Target, a MacB-like periplasmic core domain-containing protein from an Acidobacteriota bacterium: MVVKANAQVIPMSFRDMISAADTIVVAETIDSRSEWVNTGTSRAIVTRVTFRVTNTLKGLDRILMPLEFLGGTVGDTRQEVSGVPKFYLGDRAVLFVSGERTASPIVGRMQGLFPINTGPDGSEYVTLHDQRAFSTTDQIGAPILVSPVAIPTMSLAAFQDAITQLTQ

Starting binder, a nanobody: QVQLVETGGGLVQPGGSLRLSCTASGFTFSIVQMTWYRQAPGKQRELVAVINPRGTRTNYTDSVRGRFTISRDNTKNMVYLQMNSLKPEDTAVYYCNVFVWPSWGQGTQVTVSS

Predicted structure:
């Protein structure tokens, strides 16, 4: 099934994403495999991604977290689903995960995906899923601001602390 | 010590194309996010494009989306900016940098003029 472009995405605030998530983790992608599955009268491609969890900020504590995403590539066939994120081996991120059965378990389509990046000094920080910087959690879900110079960022440590404060 | 060297600028007519290159050294290139910025005379330096460490996620400022393409080659420690359909408003000194790093290279001048 092809999802039409231009579906309206409702921006989610930080608090809304925390509330919607059953599980929030710091994780690394360690495996990703696509395969055909039967869906009753037809077939669909799914991509099964295994994450290694390095920290659990909300929900059940676990070492490995398998998740399933609609779409992917098997042989010559590609199925692309709008709003379903892709993961590559070694990618690290903070993930907001819902237990509801959907095309993607990531809260808010892609909004609950916060990539982790490393600076040249070894420091770690997070960005929005589309690589935009933010420095405070109230910027999440707000209109995009173009940063002109050195970009203040949210450290991974500060982001984790902010989540923990709201899940206790 | 982080060093960044931008090349590939020049004079081009409106509608033309240029490919900018950036050579990076002094850090582990493959694990950092890389960025292109530009600064026109009398204006603040602005973000143009960003690319994640693996080269699989990119973003652009609205004024260049669809015309510019950022890419990287982690085996050569290079980041690139392919600029197509150039407009006079793209005239600026272009800089590459490591996302969140305060030190800058010399930049490379791009001039789009009839």
């Amino acid at each position: 099934m092809v999802v039409k472009a231009n579906a309206q995405v409702i921006p989610m605030s930080f608090r809304d994403m925390i509330s919607a998530a059953d599980t929030i983790v710091v994780a690394e992608t360690i495996d990703s495999r696509s395969e055909w599955v039967n869906t009753g009268t037809s077939r669909a491609i799914v991509t099964r991604v295994t994450f290694r969890v390095t920290n659990t900020l909300k929900g059940l504590d676990r070492i490995l977290m398998p998740l399933e995403f609609l779409g992917g590539t098997v042989g010559d066939t590609r199925q692309e689903v709008s709003g379903v994120p892709k993961f590559y081996l070694g990618d690290r991120a903070v993930l907001f995960v819902s237990g509801e059965r959907t095309a993607s378990p990531i809260v808010g389509r892609m909004q609950g995906l916060f990539p982790i990046n490393t600076g040249p000094d070894g420091s770690e920080y997070v960005t929005l899923h589309d690589q935009r910087a933010f420095s405070t959690t109230d910027q999440i879900g707000a209109p995009i601001l173009v940063s002109p110079v050195a970009i203040p960022t949210m450290s991974l440590a500060a982001f984790q602390d902010a989540i923990t404060q709201l899940t206790q | 010590q982080v060093q960044l060297v931008e090349t590939g600028g020049g004079l081009v007519q409106p509608g033309g194309s240029l490919r900018l290159s950036c050579t990076a050294s002094g850090f582990t290139f493959s694990i950092v996010q890389m960025t292109w910025y530009r600064q026109a005379p009398g204006k603040q330096r602005e973000l143009v494009a960003v690319i994640n460490p693996r080269g699989t996620r990119t973003n652009y400022t609205d004024s260049v989306r669809g015309r510019f393409t950022i890419s990287r080659d982690n085996t050569k420690n290079m980041v690139y900016l392919q600029m197509n359909s150039l407009k006079p408003e793209d005239t600026a000194v272009y800089y590459c940098n490591v996302f969140v790093w305060p030190s800058w290279g010399q930049g490379t001048q791009v001039t789009v003029s009839s």

The site spans target strands and loops around K86 to D91, N117 to A133, and P148 to T153. The binder's CDR1 and CDR3 meet at target P120, CDR3 also covers target Y125, and CDR2 makes polar contacts around target D91 and D130. Numbering is sequential along each chain and follows no antibody scheme. All structures and effects on binding here are computed, not measured.

Trial 1 substitutes F to I at position 99 in CDR3, where the ring rests against target Y125 and A133. The variant is predicted to bind about as well. I99 makes no lasting target contact, and binder V32 loses target G119, so the contacts do not explain the tolerance. F99 stays.

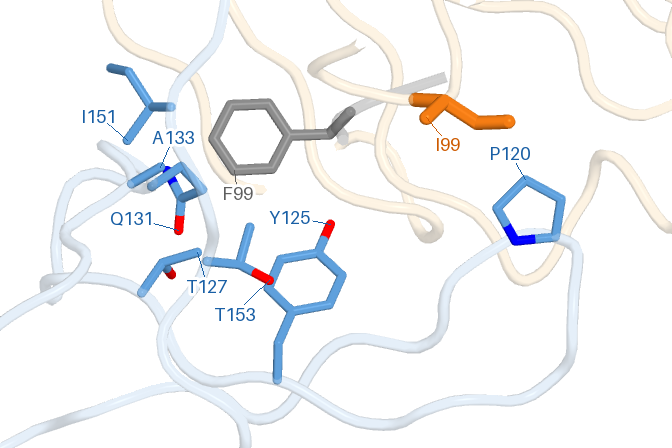
F to I at position 99 near target Y125 and A133, with the old side chain gray, the new one orange and target residues blue. Here and below, any dashes link polar atoms that lie close in one sampled model; the text follows the consensus of the predictions, so the two can differ.

Trial 2 substitutes Q to L at position 33 in CDR1, where the glutamine hydrogen bonds to target Q131. Modelled in complex, the variant appears to be a stronger binder. L33 lies against Q131, while binder V32 loses target G119. Leucine costs less to remove from water than an amide, which may outweigh the lost bond. This becomes the best design so far.

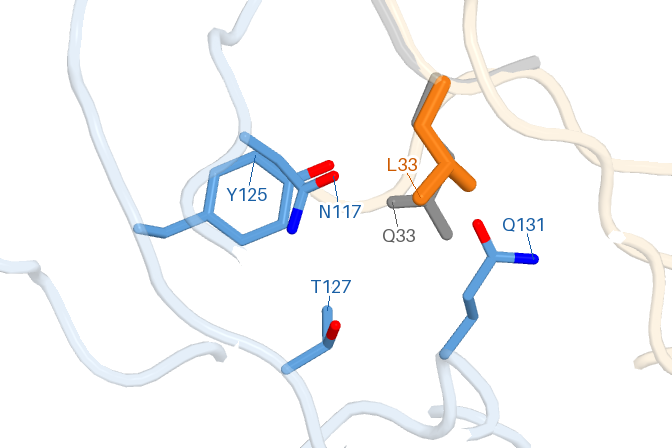
Q to L at position 33, with target N117, Y125, T127 and Q131.

Trial 3 substitutes R to H at position 54 in CDR2. The arginine leans on target Y88, hydrogen bonds to the L89 backbone and forms a salt bridge with D91. The predicted outcome is essentially no change in binding. H54 only grazes L89 and D91, suggesting that the arginine's bonds bring little net gain, perhaps because water competes for them. R54 stays.

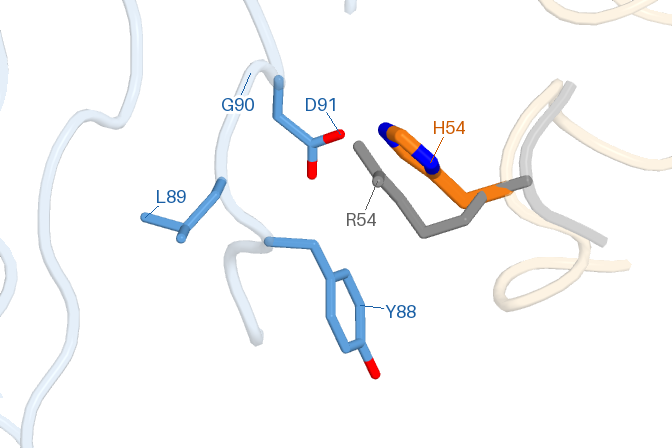
R to H at position 54, with target Y88, L89, G90 and D91.

Trial 4 substitutes V to A at position 32, a CDR1 residue in faint contact with target T118, G119 and P120. Predicted affinity falls. A32 retains only a light touch on T118. Valine's branched side chain may fill space beside this stretch or support the shape of CDR1, and it is retained.

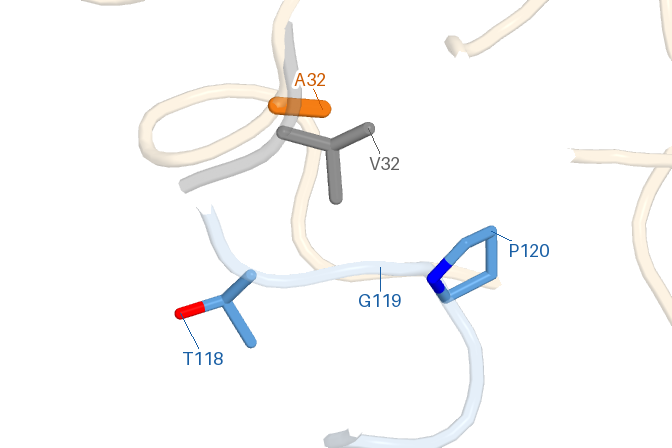
V to A at position 32, with target T118, G119 and P120.

Trial 5 combines L to M at position 33 with R to N at position 57 in CDR2. L33 rests on target Q131, while R57 hydrogen bonds to the target K86 backbone and has a backbone hydrogen bond to Q131. The variant is predicted to bind about as well as the best design so far. M33 reaches target N117, Y125 and Q131, and N57 bonds to the target H129 backbone and lies against Q131. The new contacts may offset those lost. Neither substitution is kept.

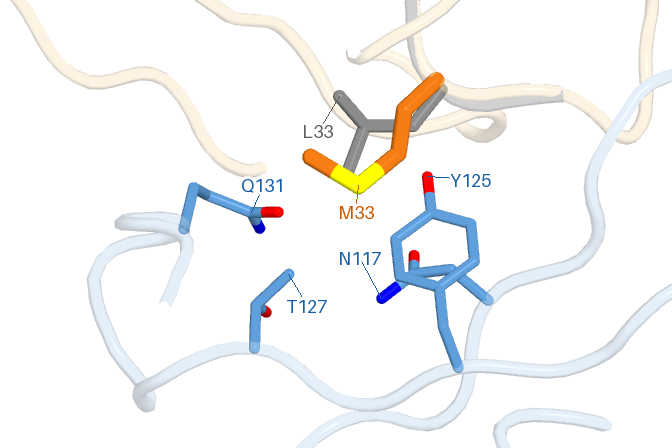
L to M at position 33, with target N117, Y125, T127 and Q131.

Trial 6 pairs L to Q at position 33 with V to S at position 50 in CDR2. Both old residues press against target Q131. In the model, this is a far weaker binder, with no reliable placement on the target. The starting design also has Q33 and suffers less, which implicates S50. A small polar side chain probably cannot replace valine's nonpolar surface. Both substitutions are dropped.

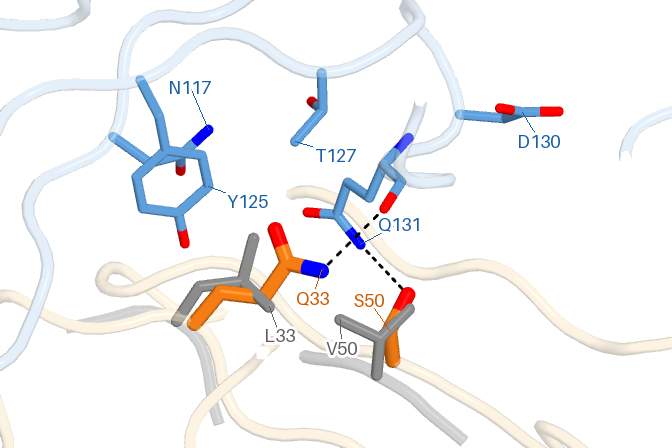
L to Q at position 33 and V to S at position 50, with target N117, D130 and Q131.

Trial 7 substitutes W to Y at position 101 in CDR3, where the indole sits on target P120. The computed outcome is a loss in binding. Y101 still meets P120, binder V32 gains target G119, and binder L33 shifts from target Q131 to N117 and Y125. These contacts offer no clear cause for the loss. W101 stays.

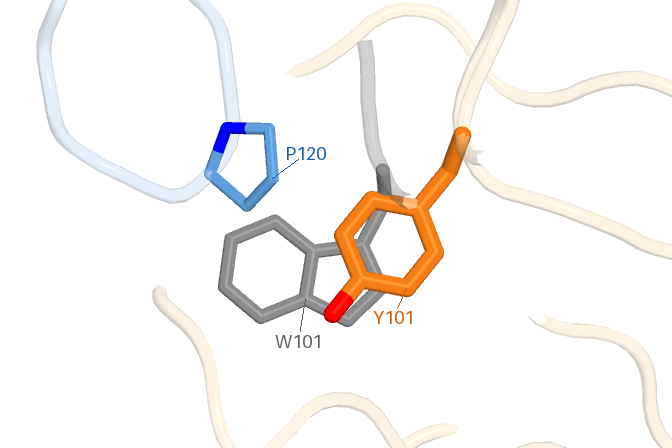
W to Y at position 101, with target P120.

Trial 8 combines N to Y at position 52 in CDR2 with F to W at position 99. N52 brushes target Q131, and F99 now nestles among target Y125, T127, A133 and T153. Predicted affinity falls sharply, and the model settles on no dependable complex. Both side chains grow, so crowding is plausible, but neither can be blamed alone. The pair is discarded.

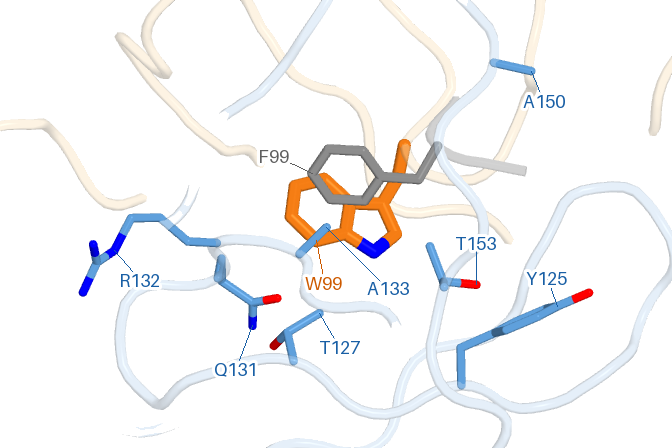
F to W at position 99, with target Y125, T127, A133 and T153.

Trial 9 pairs R to W at position 57 with T to S at position 58. R57 has its hydrogen bonds with target K86 and Q131, and T58 just reaches Q131. The variant is predicted to bind far worse, and its position is too uncertain to assign contacts. A rigid indole may fit this polar patch poorly, or losing threonine's branch may loosen CDR2. Neither is kept.

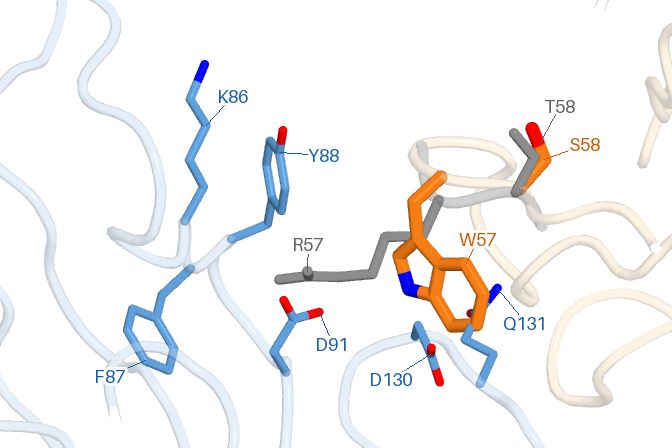
R to W at position 57 and T to S at position 58, overlaid on the earlier design's pose, with target K86, D91 and Q131.

Trial 10 substitutes T to S at position 56 in CDR2, which lies against target Y88. The modelled variant seems no different as a binder. S56 keeps that contact, so the threonine methyl appears dispensable. T56 stays.

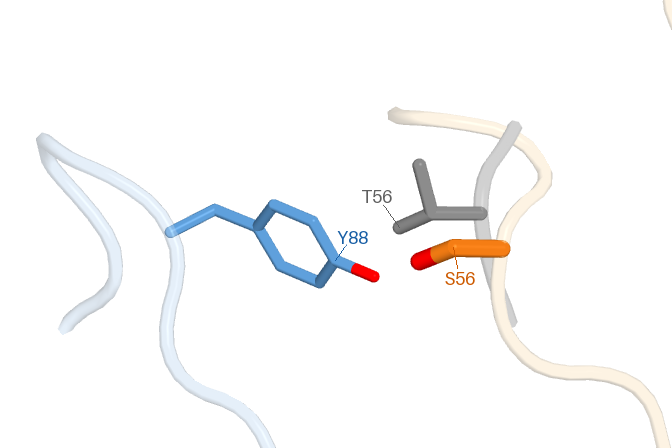
T to S at position 56, with target Y88.

Trial 11 combines R to Y at position 54 with F to V at position 99. R54 engages target Y88, L89 and D91, and F99 covers target Y125, T127, A133 and T153. The predicted result is weaker engagement. Y54 skims target G90 and D91, and V99 holds only Y125. Binder V32, V100 and W104 gain contacts with target G119, P120 and V149, respectively. Since each position tolerates lost contacts in an earlier trial, the cost may come from weakening both together, or from these particular side chains. The pair is dropped.

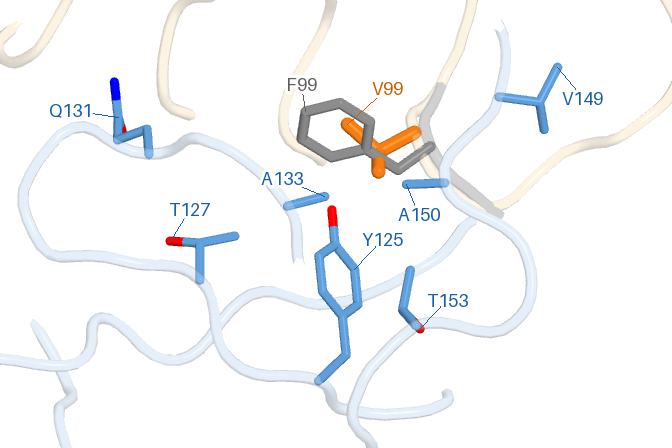
F to V at position 99, with target Y125, T127, A133 and T153.

Trial 12 pairs L to T at position 33 with N to L at position 52. L33 rests on target Q131, which N52 touches lightly. Computed affinity drops steeply, and no trustworthy binding geometry emerges. Threonine offers less nonpolar surface, and leucine lacks an amide that might organize CDR2, so either could contribute. Neither is carried forward.

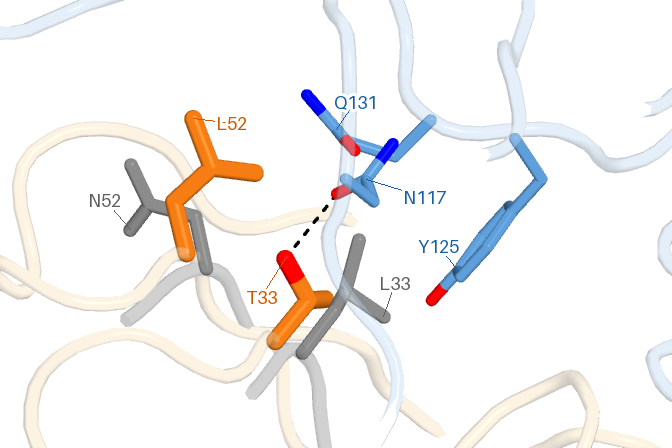
L to T at position 33 and N to L at position 52, with target N117, Y125 and Q131.

Trial 13 combines R to W at position 57 with F to M at position 99. R57 bonds with target K86 and Q131, and F99 occupies the patch around target Y125. The variant is expected to bind far worse and cannot be placed reliably. W57 is shared with trial 9, making it the suspect, although it is never tried alone. Both substitutions are discarded.

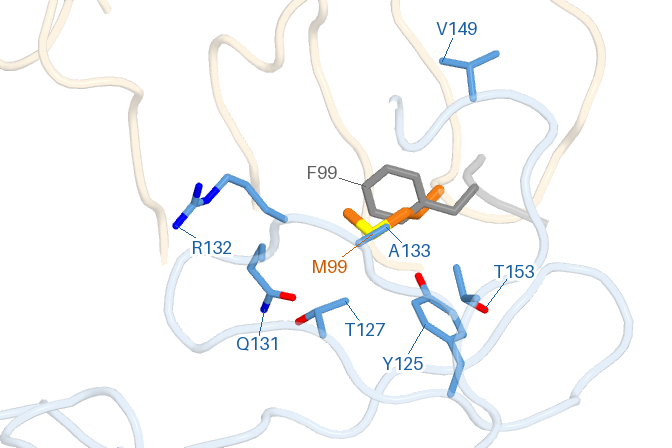
F to M at position 99, with target Y125, T127, A133 and T153.

Trial 14 pairs I to H at position 31 with L to Y at position 33. I31 grazes target T118, and L33 lies on target Q131. The modelled variant looks much weaker as a binder, and its contacts are unresolved. Two new rings may crowd CDR1 against the target, though their effects cannot be separated. Neither is kept.

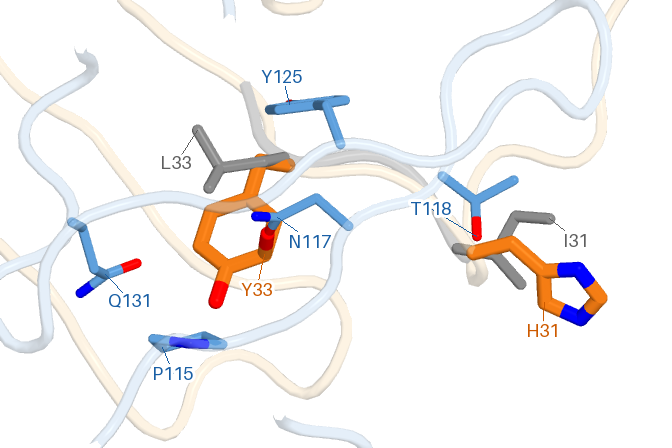
I to H at position 31 and L to Y at position 33, with target N117, T118, Y125 and Q131.

Trial 15 combines P to A at position 53 in CDR2 with W to N at position 101. P53 has no persistent target contact, and W101 sits on target P120. The predicted outcome is a large improvement in binding. A53 also lacks a lasting contact, N101 only brushes target D121, and binder L33 moves from target Q131 to N117. These contacts do not explain the gain. Releasing the proline's constraint or removing the bulky indole might let the loops seat better, but neither substitution is isolated. Both are kept.

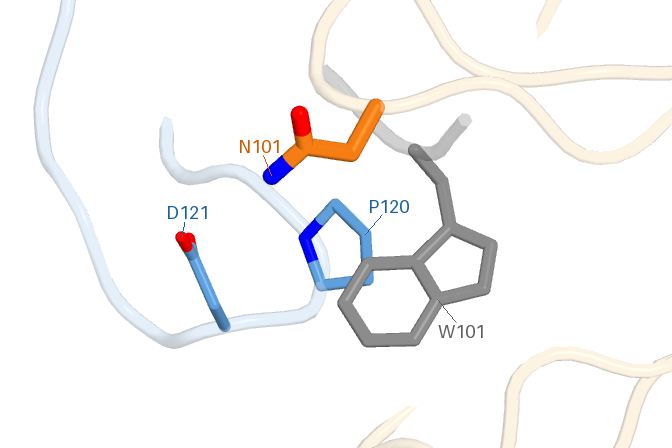
W to N at position 101, with target P120 and D121.

The best design overall carries L33, A53 and N101 and is predicted to bind far better than the start, with a confidently modelled interface: QVQLVETGGGLVQPGGSLRLSCTASGFTFSIVLMTWYRQAPGKQRELVAVINARGTRTNYTDSVRGRFTISRDNTKNMVYLQMNSLKPEDTAVYYCNVFVNPSWGQGTQVTVSS

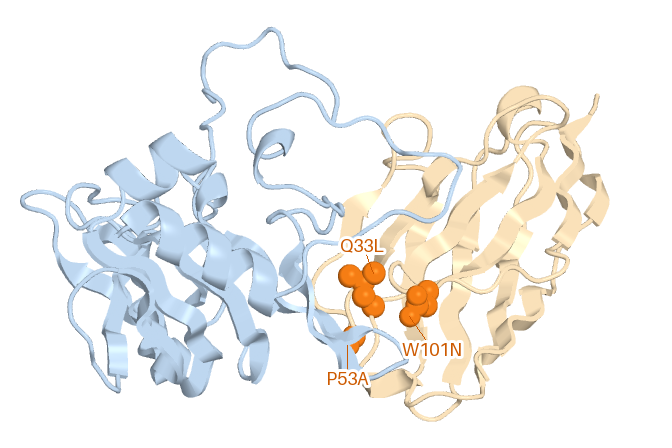
The whole final complex, with the target pale blue, the binder pale orange and side chains that differ from the start as orange spheres.

The predictions favor a binder with a nonpolar center and a polar flank. Binder V2, F27, V32 and V98 gather around target P120, F99 and V100 cover target Y125 and T153, and V50 meets target Q131. Valine is preferred to alanine at position 32 and apparently to serine at 50. Position 33 favors leucine over glutamine, while 99 accepts isoleucine as well as phenylalanine. On the flank, binder R54 and R57 pair with target D91 and, like N59, hydrogen bond to the target backbone. Their charge seems negotiable, since H54 is tolerated, as is N57 alongside M33. Either threonine or serine at 56 suits target Y88.

The predictions also favor alanine at binder position 53 together with asparagine at 101, and disfavor tyrosine at 101. On the less certain evidence of paired substitutions, they argue against tryptophan at 57, bulky replacements at 52, new rings at 31 and 33, and trading away the contacts of 54 and 99 at once.